The binder covered a mostly helical surface of its target, a SAV-6107-like HEPN domain-containing protein from Streptomyces. There, a small hydrophobic patch lay beside a loop, ringed by arginines and acidic side chains. All structures and binding outcomes here were computed, and none was measured in an experiment.

Target: MRAEAPVHRWPDVGRMVDWRSADALVLTADSVLNRAVEAPPARELVEERSRRLRRGLGEWCEVFAGATHPGARALVRAGRRRVSRPEGGGGEENAWLVLRQVAALVRGFHDLAVRLRGHEGAESP

Starting nanobody: QVQLQESGGGLVQAGGSLRLSCAASGSVSDDSAFTWYRQAPGKQREWVATMIGLFLLRYASSVEGRFTLSRDNAKNTVYLQMNSLKPEDTAVYYCNLNNGGVDYWGQGTQVTVSS

Here is the predicted structure of the unmutated complex.
């Protein structure tokens, strides 16, 4: 028997995701990531973006909750930590840095899901 | 306060398609959930599909692959595209919105699929 990598379970992202809405959310994530680290936006905007991106991050964690691939599992663990901790515990600068981390996770999930969507007609190994 | 209006029901031949709409008037939060239910005569109400929060979709196994849920945020409207319809899809279809923990219901729209 030839040694082979395990077959990993992946979510059906074409059925589980409203892609118009997911694409809109990743644009929000990109607007956060494209902004200079040292130039946070107004506090109200940081809070609004954080609420929205954390909600979407939680939804991505649910999409990938049953995935068995170690990379997907690592994203889910990181995402769940950020969803349960709305701030870094030290004021506006920490909230901005945490928001950037949340945005990066949203972008990472979106990128992974797009790759899976693009392979919809091919069987996963 | 939110009001829901369903539309798009009607009579269709088996194998045909319909698109149901659920339009919400009023403020809808990002943590809301839109759900379609259906109830056939003499049967209990059955969950059909839910859009949770921003983009997460779930479907009952009986409609998986045939029904597609989508949203137009500019119109505060959720759609249920129903393809490959079968006589057993005949029911009154209800839209539910859970918004801020409060459930809102539409009046229902009849879908009849003839063989």
């Amino acid at each position: 028997m030839r040694a082979e990598a395990p077959v990993h379970r992946w979510p059906d992202v074409g059925r589980m995701v409203d892609w118009r809405s997911a694409d809109a959310l990743v644009l929000t994530a990109d607007s956060v990531l494209n902004r200079a680290v040292e130039a946070p936006p107004a506090r109200e905007l940081v809070e609004e973006r954080s609420r929205r991106l954390r909600r979407g991050l939680g939804e991505w964690c649910e999409v990938f909750a049953g995935a068995t691939h170690p990379g997907a599992r690592a994203l889910v663990r990181a995402g769940r930590r950020r969803v349960s901790r709305p701030e870094g515990g030290g004021g506006e600068e920490n909230a901005w840095l945490v928001l950037r981390q949340v945005a990066a996770l949203v972008r990472g999930f979106h990128d992974l899901a797009v790759r899976l969507r693009g392979h919809e007609g091919a069987e996963s190994p | 306060q939110v009001q829901l209006q369903e539309s798009g029901g009607g009579l269709v031949q088996a194998g045909g398609s319909l698109r149901l709409s659920c339009a919400a008037s009023g403020s809808v939060s990002d943590d809301s959930a839109f759900t379609w239910y259906r109830q056939a005569p003499g049967k209990q109400r059955e969950w059909v599909a839910t859009m949770i929060g921003l983009f997460l979709l779930r479907y009952a196994s009986s409609v998986e692959g045939r029904f597609t849920l989508s949203r137009d945020n500019a119109k505060n409207t959720v759609y249920l595209q129903m393809n490959s319809l079968k006589p057993e899809d005949t029911a009154v279809y209800y839209c539910n919105l859970n918004n801020g923990g409060v459930d809102y219901w539409g009046q229902g729209t009849q879908v009849t699929v003839s063989s």

Numbering runs sequentially along each chain, not by an antibody scheme. The binder's CDR2 made most of the starting contacts, with F55 lying in the patch, while CDR1 reached target R52 and R55. Each mutant was built on the baseline, the best design up to that point, and compared with it.

## Mutant 1: L54Y

Binder L54, in CDR2, rested against target L25, R52, R55 and E59. Given L54Y, the model expected diminished binding. The tyrosine kept the backbone hydrogen bonds to target S21 and E59, but no longer nestled against L25 or E59, and binder D30 lost its salt bridge to target R52. The ring was probably too bulky for this spot.

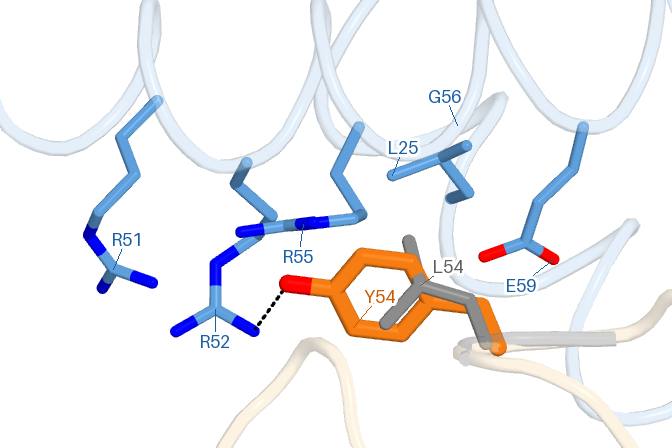
L54Y near target L25, R52, R55 and E59, with the old side chain gray, the new one orange and target residues blue. The close-ups each come from a single predicted structure, whose polar contacts are dashed; some don't hold up in repeat predictions, and the text doesn't count them.

## Mutant 2: D103Q

Binder D103, in CDR3, had no lasting contact with the target. After D103Q, the binder was predicted to hold on about as tightly as the baseline, which stayed in place. The glutamine also made no steady contact, which likely explains the indifference, although a couple of contacts shifted elsewhere.

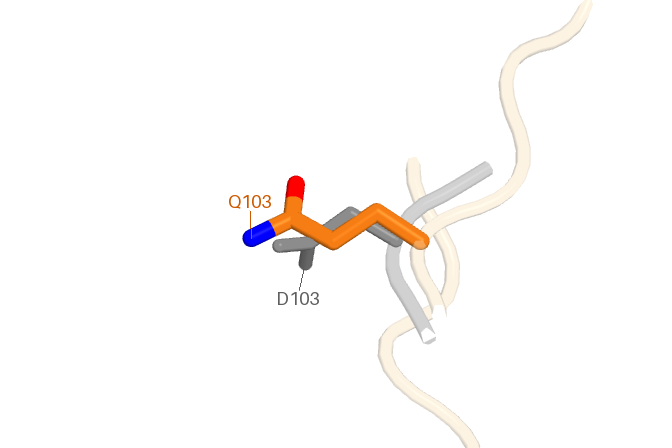
D103Q, with no target residue near enough to draw.

## Mutant 3: Y59R

Binder Y59 leaned against target R15. The predicted consequence of Y59R was much worse binding. The model could not place the mutant reliably, so there were no new contacts to read. Setting one arginine beside another may have replaced favorable aromatic packing with repulsion.

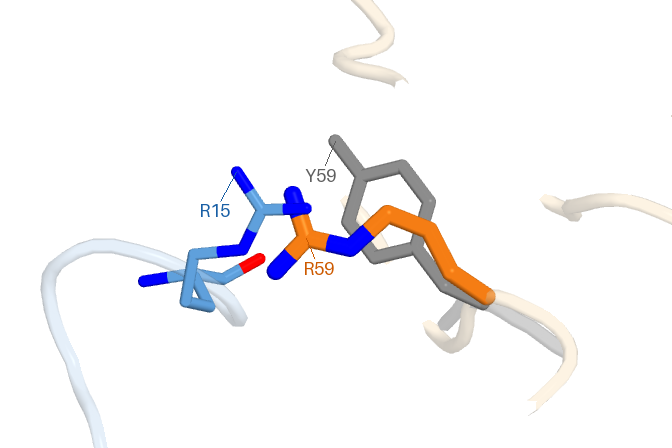
Y59R overlaid on the baseline pose, beside target R15.

## Mutant 4: L56V

Binder L56 touched target E59 and hydrogen-bonded to it through the backbone. L56V hurt binding in the prediction. Valine still touched E59, but the hydrogen bond was gone, and contacts with target L25 and R15 changed elsewhere. Branching next to the backbone may have disturbed the loop's shape.

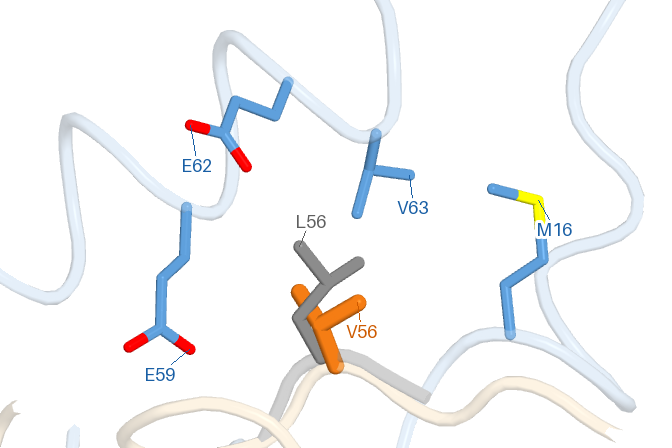
L56V with target M16, E59, E62 and V63.

## Mutant 5: M51L/L57Y

Binder M51 lay against target D18. Binder L57 ran along target M16, V17 and D18, sharing a backbone-to-backbone hydrogen bond with M16. In the M51L/L57Y mutant, predicted recognition was far poorer than in the baseline. No dependable pose emerged. Tyrosine may have crowded the target loop, but neither swap was tested alone, so the blame could not be assigned.

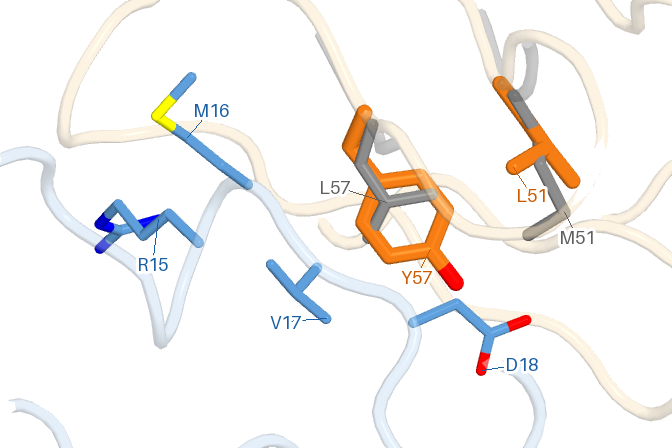
M51L/L57Y with target R15, M16, V17 and D18.

## Mutant 6: D31N

Binder D31, in CDR1, rested against target R55. Given D31N, the model expected improved binding, and this mutant became the baseline. Asparagine, similar in size but uncharged, kept that contact. Elsewhere, binder E64 gained a salt bridge to target R15, while binder F67 lost a backbone hydrogen bond to it. The local contacts did not explain the gain, but suggested that position 31 needed no negative charge.

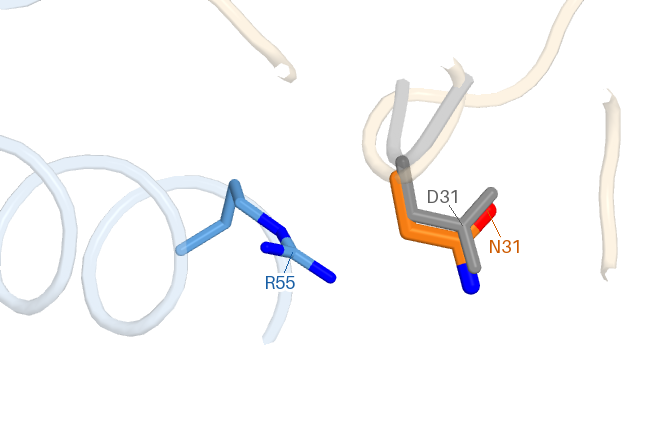
D31N beside target R55.

## Mutant 7: G53E

Binder G53 only grazed target E59. After G53E, the binder was predicted to hold on far more loosely than the baseline. The glutamate formed a salt bridge with target R55, but also sat close to the negative charge of target E59. In this setting, repulsion or the loss of glycine's flexibility may have outweighed the new ion pair.

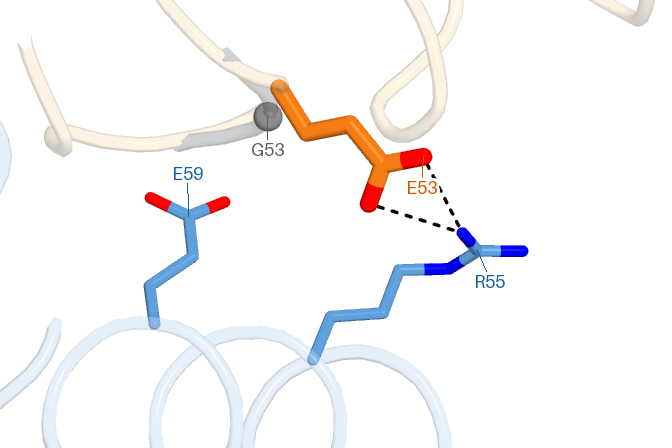
G53E with target R55 and E59.

## Mutant 8: N31E

Binder N31 was in contact with target R55. With N31E, predicted binding worsened. The glutamate kept the contact and added a salt bridge to R55, while binder E64 came near the like-charged target D12. Both acids tried at position 31 thus trailed asparagine. An exposed ion pair may barely repay the cost of stripping water from its charges.

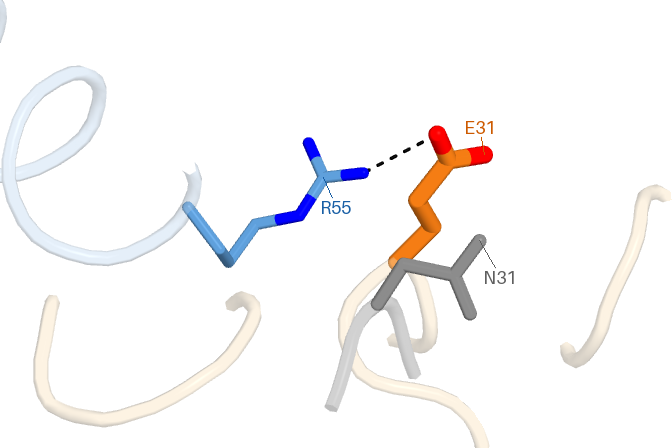
N31E beside target R55.

## Mutant 9: I52K/G53E

Binder I52 and G53 each made only glancing contact with target E59. Together, I52K/G53E helped predicted binding, and both swaps entered the baseline alongside D31N.

K52 lay against target E59 and formed a salt bridge with target E62, which binder L56 now touched too. E53 rested on target R55 and made a backbone hydrogen bond to E59, though the two acids remained close. Since G53E alone had fared badly, the lysine probably offset the crowded negative charge. I52K was never tested alone, so whether E53 contributed anything remained open.

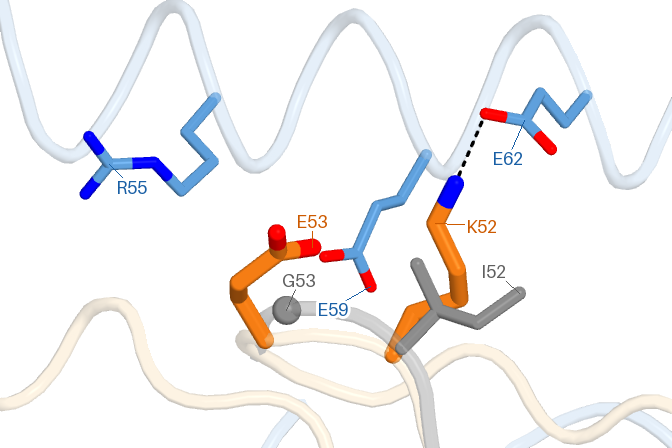
I52K/G53E with target R55, E59 and E62.

## Mutant 10: F55Y

Binder F55 was surrounded by target V17, D18, S21, A22, L25, G56, E59 and W60, and its backbone hydrogen-bonded to D18 and E59. In the F55Y mutant, modelled recognition was much poorer than in the baseline. Tyrosine kept all those contacts and added hydrogen bonds to target W60 and the backbone of target G56, while binder L56 lost touch with target M16. Burying a hydroxyl in a snug, largely nonpolar pocket probably cost more than the bonds returned.

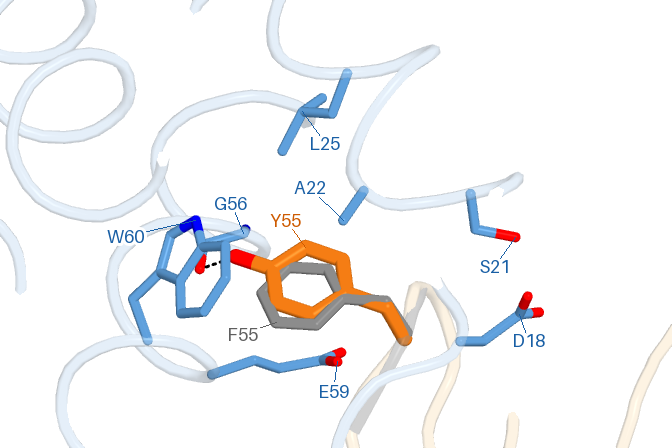
F55Y among target D18, S21, A22, L25, G56, E59 and W60.

## Mutant 11: K52Y/F55V

Binder K52 touched target E59 and paired with target E62, while binder F55 occupied the pocket. Given K52Y/F55V, the model expected greatly diminished binding. It found no trustworthy placement for the mutant. Tyrosine could not supply lysine's charge, and valine would likely leave the pocket underfilled, so either or both could have been responsible.

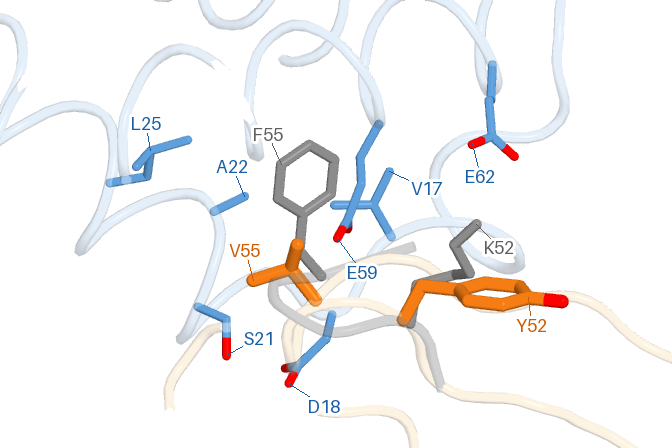
K52Y/F55V overlaid on the baseline pose, with target V17, D18, S21, A22, L25, E59 and E62.

## Mutant 12: L54V

Binder L54 now touched target L25, R55 and E59. After L54V, the binder was predicted to hold on more tightly, and the swap joined the baseline. Valine kept these contacts and the backbone hydrogen bonds to target S21 and E59, and also reached target G56. Binder M51 lost contact with target D18. A compact nonpolar side chain probably sat more closely against the helix than leucine or tyrosine could.

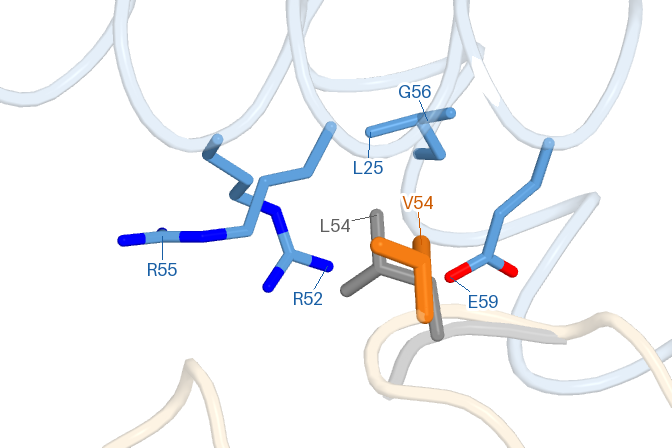
L54V with target L25, R52, R55, G56 and E59.

## Mutant 13: L57P

Binder L57 still lined target M16, V17 and D18, with its backbone bonded to that of M16. The computed consequence of L57P was far worse binding. Proline merely brushed D18, and the binder shifted. Its E53 gained salt bridges to target R52 and R55, but its K52 lost the one to target E62. Proline lacks an amide hydrogen and restricts the backbone, which likely broke the pairing with the target loop.

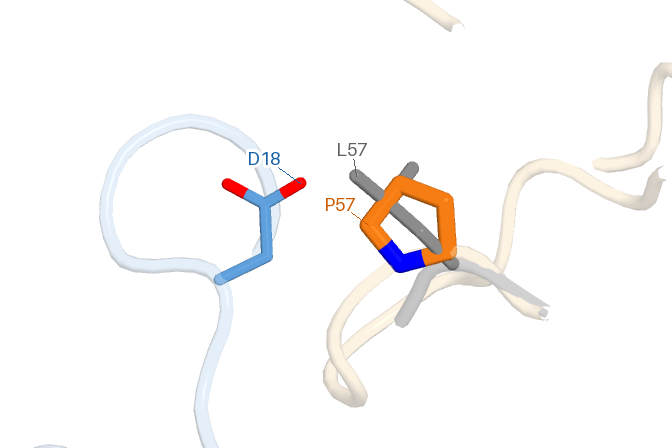
L57P and target D18, with the old binder overlaid on the new pose.

## Mutant 14: F55Y

F55Y was tried again, now with valine at binder position 54 and with F55 touching the same pocket residues as before. It hurt predicted binding severely. The extra hydrogen bonds to target G56 and W60 reappeared, and this time binder V54 lost contact with target L25. A neighbor had lost a contact in both backgrounds, suggesting that the pocket had little room for the hydroxyl.

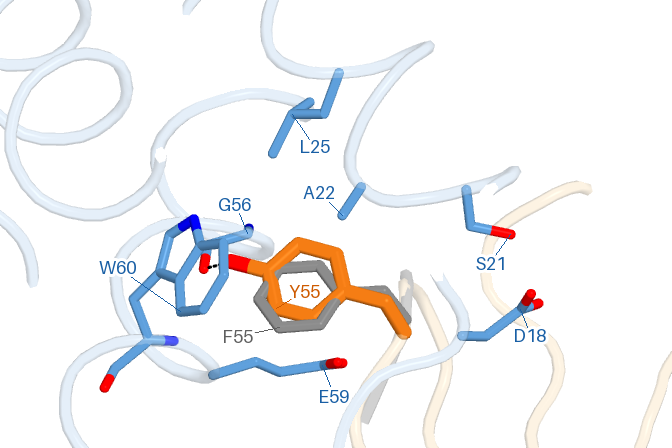
F55Y in the V54 background, among target D18, S21, A22, L25, G56, E59 and W60.

## Mutant 15: V102R

Binder V102, in CDR3, made no persistent contact with the target. In the V102R mutant, predicted recognition was about equal to that of the baseline, and the swap was not kept. Arginine found no steady partner either, so this stretch of CDR3 apparently lay outside the interface.

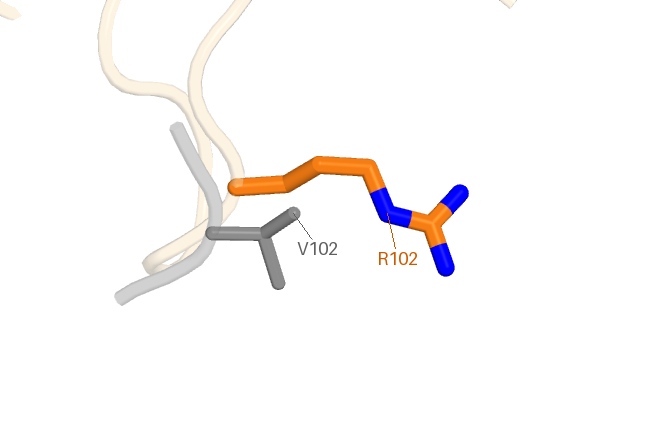
V102R, with no target residue within drawing distance.

## Mutant 16: V54D

Binder V54 sat against target L25, R55, G56 and E59. Given V54D, the model expected diminished binding. Aspartate kept the backbone hydrogen bonds and formed a salt bridge with target R55, but lost L25 and brought another negative charge near E59. Binder N31 also lost contact with R55. Small size was seemingly not enough, and the position needed to be nonpolar too.

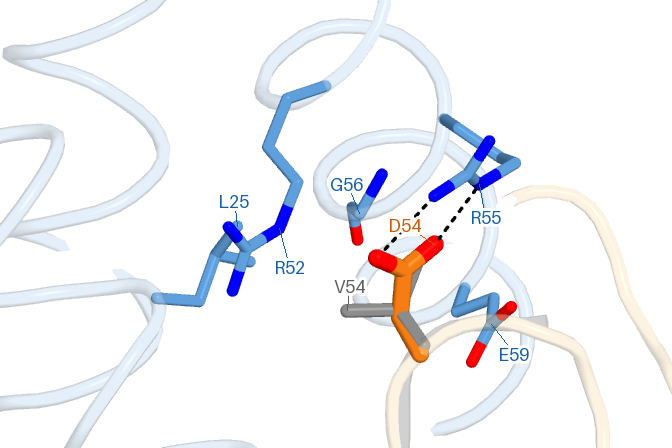
V54D with target L25, R52, R55, G56 and E59.

## What the target wanted

The best design was D31N/I52K/G53E/L54V. Its interface was modelled with confidence, and its predicted binding was far better than that of the starting nanobody.

Final nanobody: QVQLQESGGGLVQAGGSLRLSCAASGSVSDNSAFTWYRQAPGKQREWVATMKEVFLLRYASSVEGRFTLSRDNAKNTVYLQMNSLKPEDTAVYYCNLNNGGVDYWGQGTQVTVSS

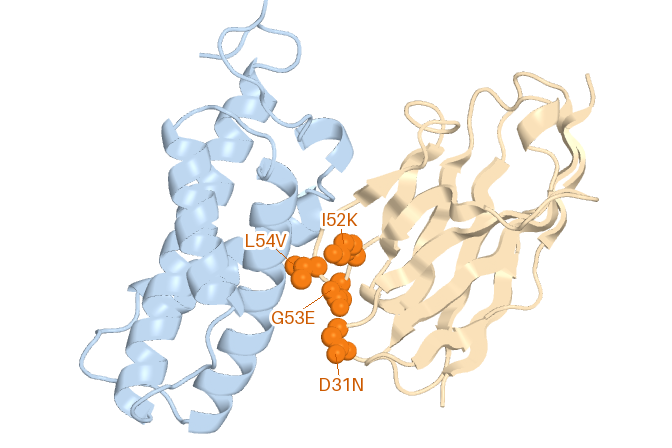
The final complex, with the target pale blue, the binder pale orange and the side chains that differ from the start as orange spheres.

CDR2 carried the interface. The predictions favored phenylalanine at binder position 55, in the pocket by target A22, L25 and W60, and a small nonpolar residue at 54. They favored keeping leucine at 56 and 57, where the backbone bonded to target E59 and M16, and tyrosine over arginine at 59.

At the rim, they favored a neutral amide at binder position 31 and lysine at 52, which joined binder R58 in pairing with target E62. Glutamate at 53 was favored only together with that lysine. The two CDR3 swaps made little difference.

The predictions argued against a hydroxyl on the ring at binder position 55, bulk or negative charge at 54, proline at 57, and uncompensated acids near target E59. New salt bridges to target R55 and extra hydrogen bonds in the pocket repeatedly accompanied poorer predicted binding, so close fit and preserved backbone bonds were the better guides.